# Nanobody substitutions at a helical site on a bacterial sulfurtransferase

A tryptophan in a helix, next to a second tryptophan and near several glutamates, is the landmark of this site on the target, a sulfurtransferase from Pseudomonadota. No binding measurements enter this account; all structures and effects are predicted.

Target sequence: MVPGRGRGVETVSDESSQLYVAGEPISLDAEGFLVDREHWFPEVAEALADRDGVQLGEDHWWLIEFVRDHHARYGNPPLMRVVVAEYRKRRPDSRGSRDLYRLFPDGPVREACRYGGLPKPDWCI

Starting nanobody: EVQLQESGGGLVQAGGSLRLSCAASGRISRYMYMGWFRQAPGKEREFVAEIMIHAGTTYYADSVKGRFTISRDNAKNTVYLQMNSLKPEDTAVYYCAAGRSSSGEYDYWGQGTQVTVSS

The two are predicted to dock like this:
Amino acid sequence: MVPGRGRGVETVSDESSQLYVAGEPISLDAEGFLVDREHWFPEVAEALADRDGVQLGEDHWWLIEFVRDHHARYGNPPLMRVVVAEYRKRRPDSRGSRDLYRLFPDGPVREACRYGGLPKPDWCI
Amino acid sequence: EVQLQESGGGLVQAGGSLRLSCAASGRISRYMYMGWFRQAPGKEREFVAEIMIHAGTTYYADSVKGRFTISRDNAKNTVYLQMNSLKPEDTAVYYCAAGRSSSGEYDYWGQGTQVTVSS
Repeated sequence: MVPGRGRGVETVSDESSQLYVAGEPISLDAEGFLVDREHWFPEVAEALADRDGVQLGEDHWWLIEFVRDHHARYGNPPLMRVVVAEYRKRRPDSRGSRDLYRLFPDGPVREACRYGGLPKPDWCI
Repeated sequence: EVQLQESGGGLVQAGGSLRLSCAASGRISRYMYMGWFRQAPGKEREFVAEIMIHAGTTYYADSVKGRFTISRDNAKNTVYLQMNSLKPEDTAVYYCAAGRSSSGEYDYWGQGTQVTVSS
């Protein structure tokens, strides 16, 4: 018996899709990244993660906030090595990248950027 | 629009403790961070503490590290400042503030609550 959830939001687009979050239309590209980053707010991250079957906890949010701050400062995503080092300051018992991939199976930096309304990273970790 | 209301201020002797509360009229989950600032007579407003609403990460001014603890209760839309080992120099009006999404700016402010620490 598969306990998965069905699709809950209808999308109507030829090159992108829309997601409705708190009554606001949020446009996504084919890979699920926001088309207009100015439309992001925290509930958008929750809605994107929900589509993937991911419930955002404090550690997910830490990385989302980290990549958003990094982008604001430097205009690009952080390297995975930098993320692992900073995560270990938060979680000294962390097993490094393994714990981050457990949180974000499709890539910690990539998915944190996607949930955080940021552009797709060039190196997609 | 959200309103922030501080409470829990008062007069306390040095070495004592107080807990400040900041109740928001709306959901605090809409904000990225909330914090506490203080302003003593004749001084500029200064940063005290900040909490990232979703991740729970906290930040403190050096002058209060180890003595003050910021926390939040998302279900009650409230942020707290537990102040221990109070000193006369902590005397100030304490303000709650919230920021939505930018690099450290605070868009919403409470009216303040007076904390007076007697020697």

That tryptophan is target Trp61. In the starting binder's CDR2, His54 lies against target Pro42 and Trp61, Ala55 against target Trp61 and Trp62, and Met52 against target Glu65, while Thr57 hydrogen-bonds to target Arg90. CDR1 Met32 meets target Trp40 and Glu65, and framework Arg72 forms a salt bridge with target Glu58.

Numbering is sequential along each chain, and residues belong to the binder unless marked as the target's. Each round modifies the working design, the best one so far.

## Round 1. R30K/A55Y

There is reason to expect that R30K/A55Y makes binding much weaker than in the starting design. Arg30 only grazes target Phe41, Pro42 and Glu43, whereas Ala55 sits against the paired tryptophans. The variant cannot be placed reliably. Tyrosine may be too large at position 55, though the substitutions are not tested separately.

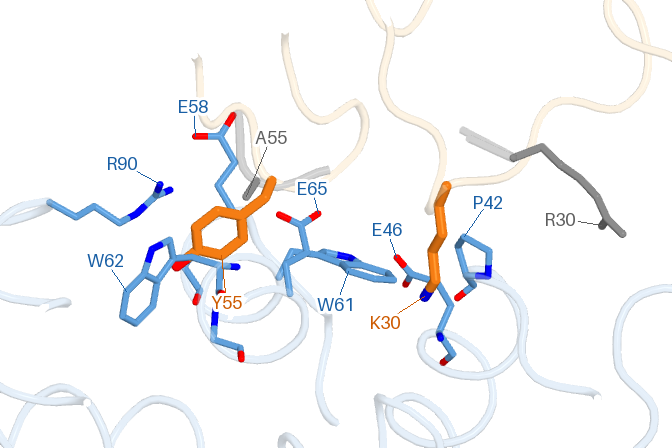
R30K/A55Y laid onto the earlier pose near target Pro42, Trp61 and Trp62, with old side chains gray, new ones orange and target residues blue. Here and below, any dashes link polar atoms that lie close in one sampled model; the text goes by what most predictions agree on, which may be fewer bonds.

## Round 2. H54M

The predicted verdict on H54M is greatly reduced binding. Replacing the ring that rests on target Pro42 and Trp61 is enough to leave the pose uncertain. A flat group may suit these ring surfaces better than methionine's flexible chain.

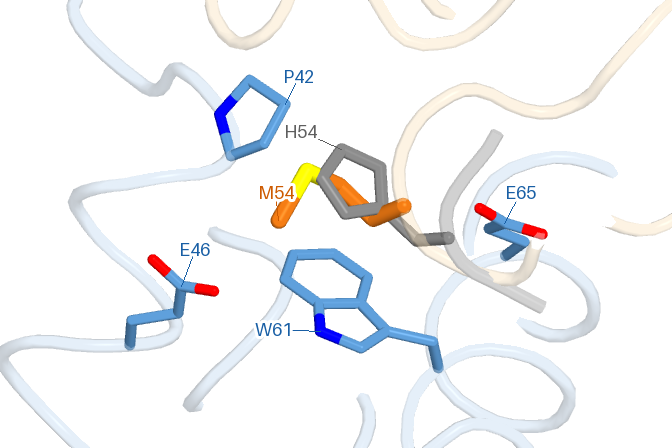
H54M with target Pro42, Glu46, Trp61 and Glu65.

## Round 3. M32V/A55F

M32V/A55F sharply weakens modelled affinity for the target. Valine shortens the side chain that reaches target Trp40 and Glu65, and phenylalanine again adds bulk at position 55. Either could be responsible, and no dependable pose emerges to distinguish them.

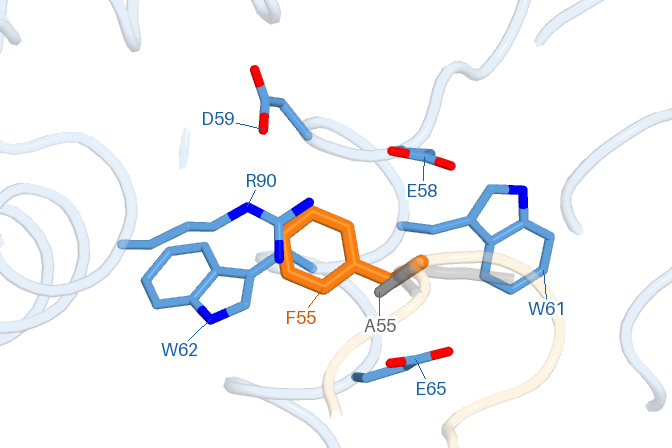
A55F laid onto the earlier pose near target Trp61, Trp62 and Arg90.

## Round 4. S101K/S103R

The computed affinity conferred by S101K/S103R exceeds that of the working design, and both substitutions are carried forward. Neither CDR3 serine has a persistent contact. Lys101 hydrogen-bonds to the backbone of target Glu38 and, through its own backbone, to target Arg68. Met32 also gains target Pro42, and Arg100 gains target Phe41. Since Arg103 approaches the like charge of target Arg73, the lysine seems the likelier contributor.

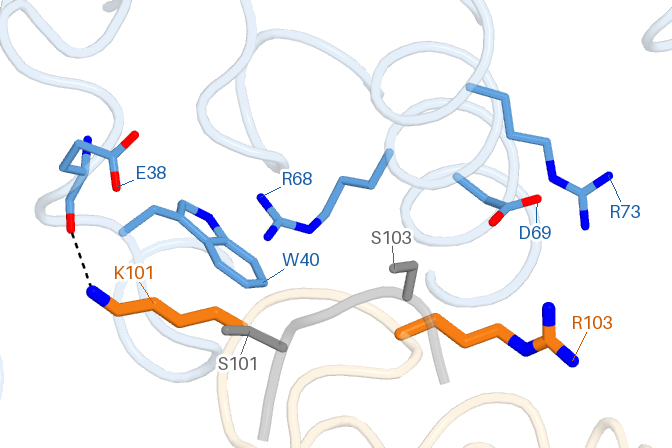
S101K/S103R with target Glu38, Trp40, Arg68 and Arg73.

## Round 5. H54Y/A55Y

According to the prediction, the H54Y/A55Y variant binds far worse than the working design. Both original residues touch target Trp61, and with tyrosines in their place no trustworthy pose is found. Crowding at position 55 is again a plausible cause.

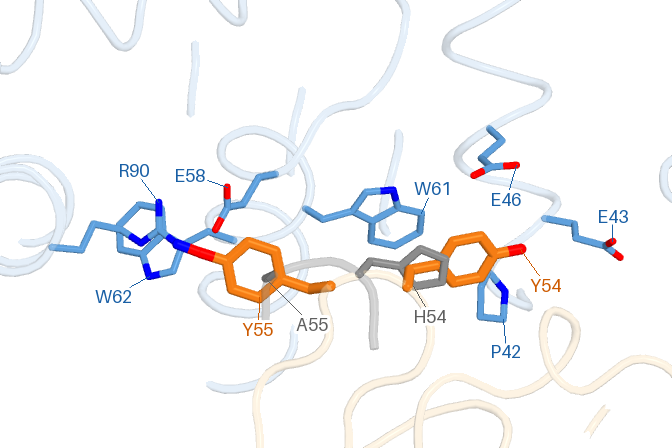
H54Y/A55Y with target Pro42, Trp61 and Trp62.

## Round 6. R30K/A55I

There is reason to expect that R30K/A55I makes binding weaker. Lys30 settles against target Glu43, and Ile55 adds target Glu58 while keeping the tryptophans. These added contacts do not explain the decline, although it fits a preference for a small residue at position 55.

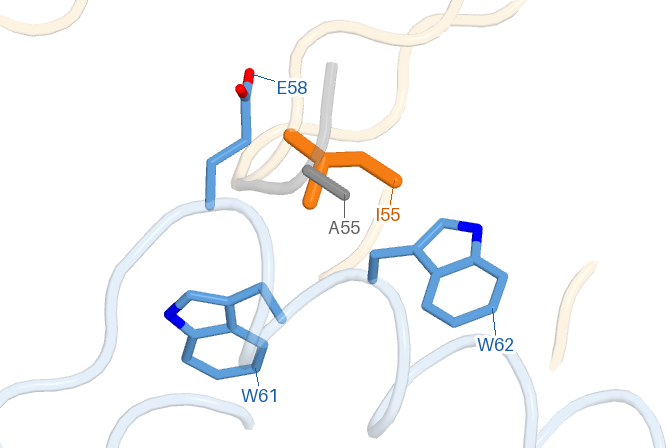
A55I with target Glu58, Trp61 and Trp62.

## Round 7. R30D/Y33P

The computed verdict on R30D/Y33P is severely reduced binding. Neither new residue holds a contact, and the binder shifts. Ala55 leaves the tryptophans and Arg72 loses its salt bridge, while Met52 reaches target Asp69 and the backbones of Ile53 and His54 bond to target Glu65. Proline may distort CDR1, or aspartate may be repelled by target Glu43.

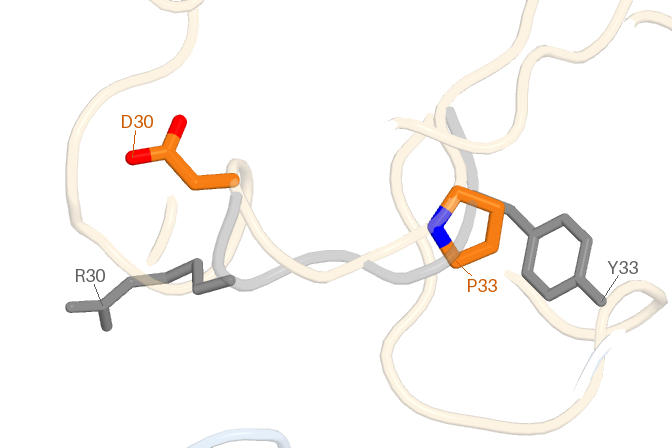
R30D/Y33P, with the old binder laid onto the new pose and no target residue near enough to draw.

## Round 8. R30S/H54F

R30S/H54F leaves predicted affinity about as it is, and the working design stands. Ser30, like arginine, only skims target Pro42 and Glu43. Phe54 covers target Pro42 as well as Trp61, supporting the idea that a flat side chain suits this position.

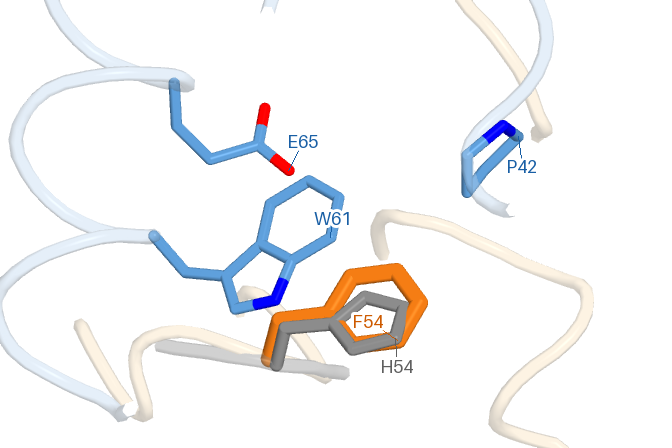
H54F with target Pro42, Trp61 and Glu65.

## Round 9. K101W

The modelled affinity conferred by K101W trails that of the working design. Tryptophan leans on target Glu38 but gives up the hydrogen bonds to target Glu38 and Arg68. The Arg72 salt bridge and the packing gained by Met32 and Arg100 also disappear. New contacts from Arg30 to target Phe41 and from the Ala55 backbone to target Glu65 apparently do not compensate.

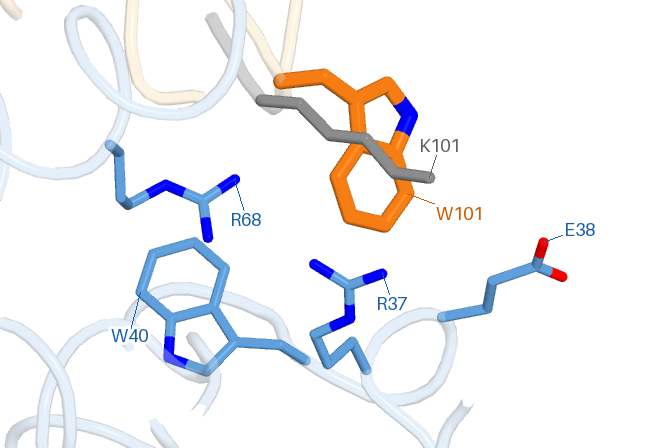
K101W near target Glu38, Trp40 and Arg68, with the old binder laid onto the new pose.

## Round 10. M32L/T57D

According to the prediction, the M32L/T57D variant binds better than the working design, which it replaces. Leu32 keeps methionine's contacts with target Trp40, Pro42, Trp61 and Glu65. Thr57 by now only brushes target Trp62 and Arg90, whereas Asp57 forms a salt bridge with that arginine. Charge pairing is the more visible explanation, but leucine may also contribute.

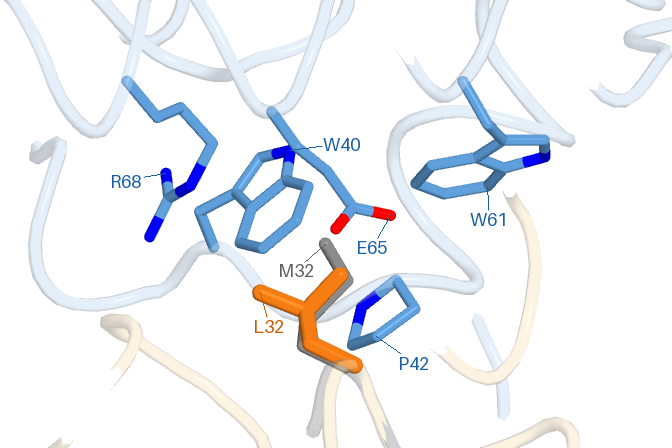
M32L with target Trp40, Pro42, Trp61 and Glu65.

## Round 11. R30I/R100S

There is reason to expect that R30I/R100S makes binding neither appreciably stronger nor weaker, and it is not adopted. Position 30 stays peripheral. Ser100 loses arginine's packing against target Phe41, and Leu32 loses target Trp61, suggesting that neither contact is essential.

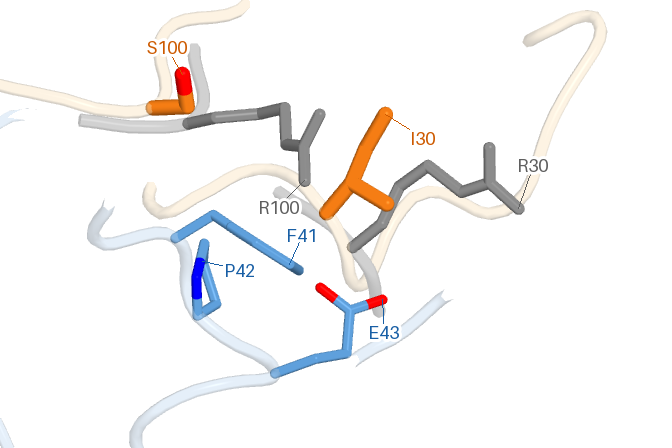
R30I/R100S with target Phe41, Pro42 and Glu43.

## Round 12. Y31I

The predicted verdict on Y31I is improved binding, and the substitution is kept. Tyr31 scarcely reaches target Pro42 and Ile31 has no lasting contact, so the effect appears indirect. Ser29 gains a hydrogen bond to target Glu43, Arg30 takes over from Arg100 on target Phe41, and Leu32 withdraws from target Trp61 and Glu65. CDR1 may be settling differently against the target.

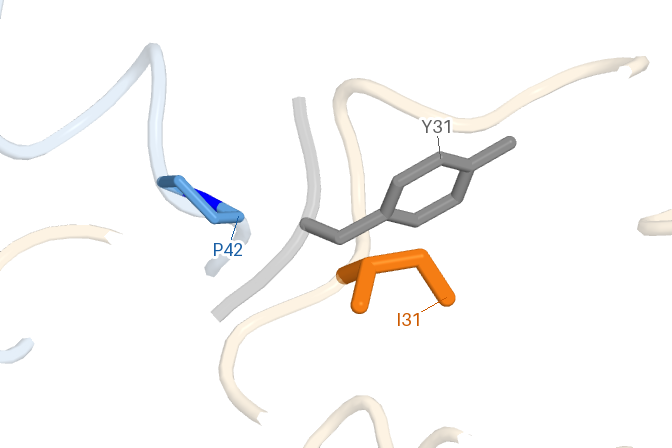
Y31I with target Pro42.

## Round 13. D57Y/R103K

D57Y/R103K greatly weakens computed affinity. Tyr57 hydrogen-bonds to target Asp59 and lies against target Trp62 and Arg90, but the salt bridge is gone, as is a bond from the Ala55 backbone to that arginine. These losses probably outweigh gains elsewhere, including a Lys101 salt bridge to target Glu38. Position 103 hardly meets target Asp69 with either side chain.

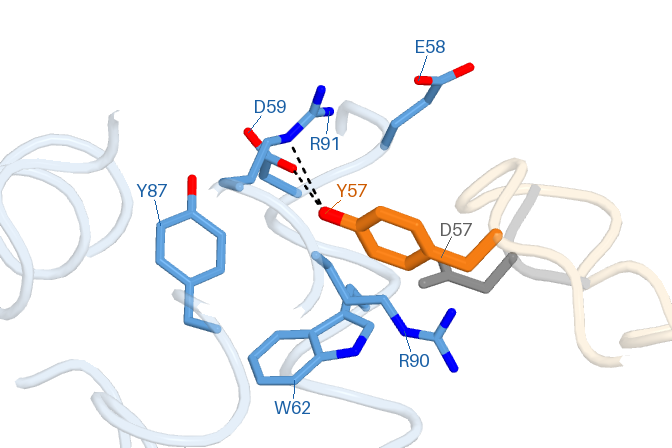
D57Y with target Asp59, Trp62 and Arg90.

## Round 14. M52S/H54R

The predicted affinity conferred by M52S/H54R exceeds that of the working design, and both substitutions are retained. Ser52 exchanges packing against target Glu65 for a hydrogen bond, a natural match for a carboxylate. Arg54, whose guanidinium group is flat and charged, lies on target Pro42 and Trp61 and forms a salt bridge with target Glu46. Leu32, Tyr33 and Lys101 gain packing against target Trp61, Glu65 and Trp40, respectively. Neither substitution can be credited alone.

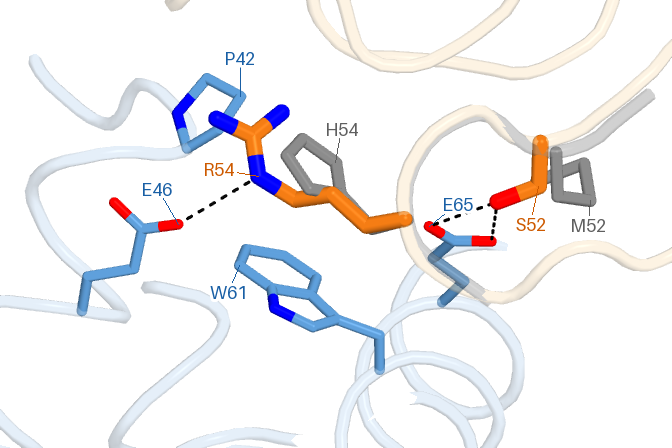
M52S/H54R with target Pro42, Glu46, Trp61 and Glu65.

## Round 15. S29Y/R30M

According to the prediction, the S29Y/R30M variant binds much like the working design, which stays in place. Target Glu43 loses its hydrogen bond from Ser29 and its salt bridge with Arg30, but pairs with Arg54. Tyr29 spreads over target Ala22, Phe41 and Glu43, and Met30 keeps target Phe41. The exchanges seem to balance.

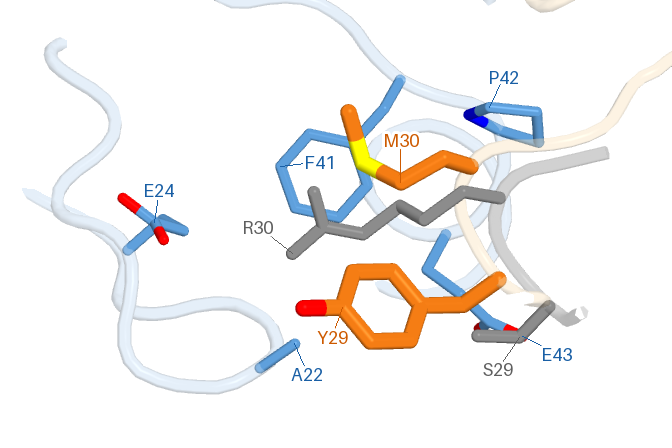
S29Y/R30M with target Ala22, Phe41 and Glu43.

## Round 16. S102P

There is reason to expect that S102P makes binding weaker. Position 102 has only marginal contact either way, but neighboring Lys101 loses its hydrogen bonds to target Glu38 and Arg68 and its packing against target Trp40. Proline's restricted backbone probably moves the lysine out of position.

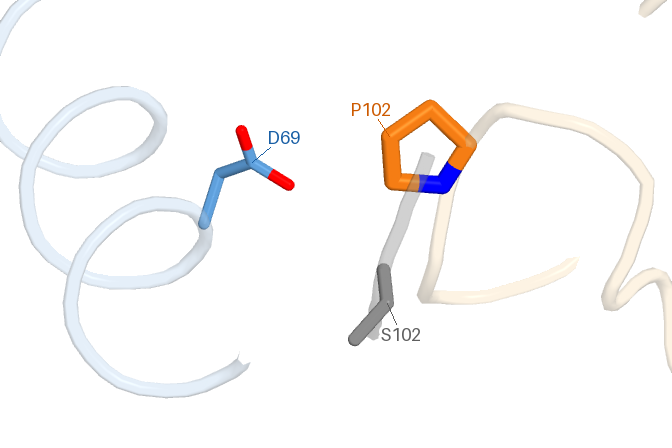
S102P near target Asp69, with the old binder laid onto the new pose.

## Round 17. R30N/D57R

The modelled verdict on R30N/D57R is reduced binding. Asn30 gives up arginine's hold on target Phe41 and Glu43, although Arg27 picks up the glutamate. Arg57 rests on target Trp62 and cannot form aspartate's salt bridge with the positive target Arg90, while Arg54 loses target Pro42. Alongside round 13, this suggests a preference for an acid at position 57.

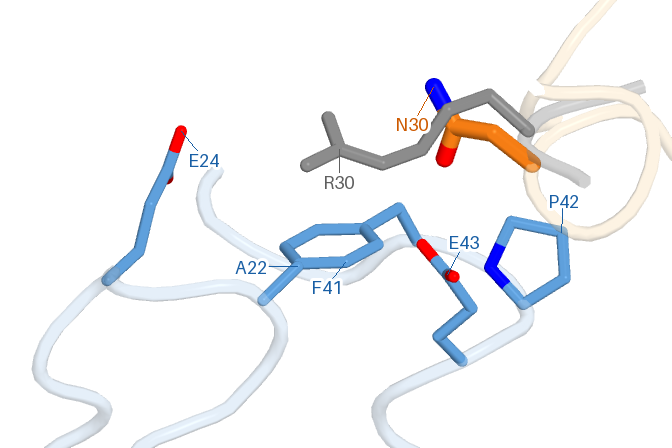
R30N with target Phe41, Pro42 and Glu43.

## Round 18. L32I/R54Y

L32I/R54Y leaves expected affinity essentially as it is, and is not carried forward. Ile32 retains target Trp40, Pro42 and Glu65 but not Trp61, and Lys101 loses contacts with target Trp40 and Arg68. Tyr54 still covers target Pro42 and Trp61 without the salt bridge to target Glu46, so shape may matter more than charge here.

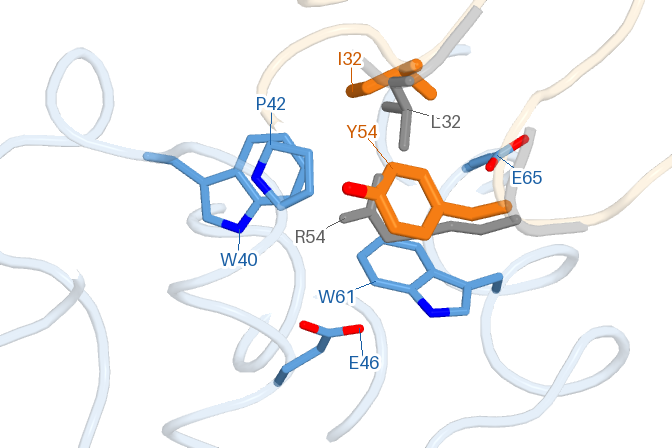
L32I/R54Y with target Trp40, Pro42, Glu46 and Trp61.

## The resulting design

The best design is that of round 14, carrying Y31I/M32L/M52S/H54R/T57D/S101K/S103R. It is predicted to bind far better than the starting nanobody, and its interface is modelled with confidence.

Final sequence: EVQLQESGGGLVQAGGSLRLSCAASGRISRILYMGWFRQAPGKEREFVAEISIRAGDTYYADSVKGRFTISRDNAKNTVYLQMNSLKPEDTAVYYCAAGRKSRGEYDYWGQGTQVTVSS

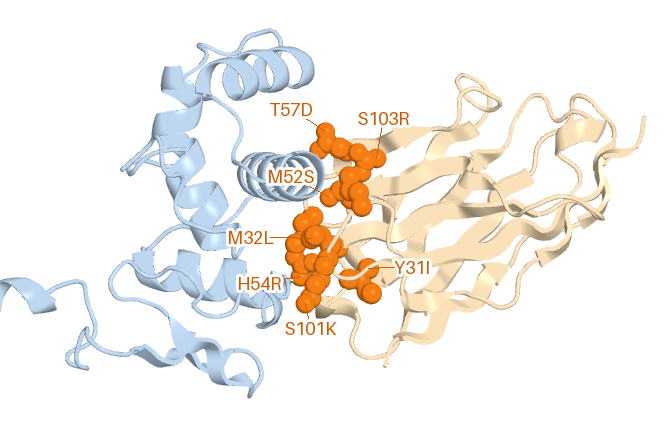
The whole final complex, with the target pale blue, the binder pale orange and side chains that differ from the start as orange spheres.

## What the target asks of a binder

The predictions favor a CDR2 fitted around target Trp61 and Trp62, with a small alanine at position 55 and a flat side chain, arginine or aromatic, at 54. They also favor aspartate at 57 facing target Arg90, serine at 52 facing target Glu65, and leucine or a similarly sized aliphatic residue at 32, though these readings rest on paired substitutions.

In CDR3, they favor lysine at 101, hydrogen-bonded to the backbone of target Glu38 and Trp40. In CDR1, isoleucine is preferred to tyrosine at 31, while positions 29 and 30 tolerate either polar contacts or packing around target Phe41 and Glu43.

The predictions argue against methionine at 54, tryptophan at 101 and proline at 102. Less directly, they disfavor bulk at 55, tyrosine or arginine at 57, and the R30D/Y33P combination.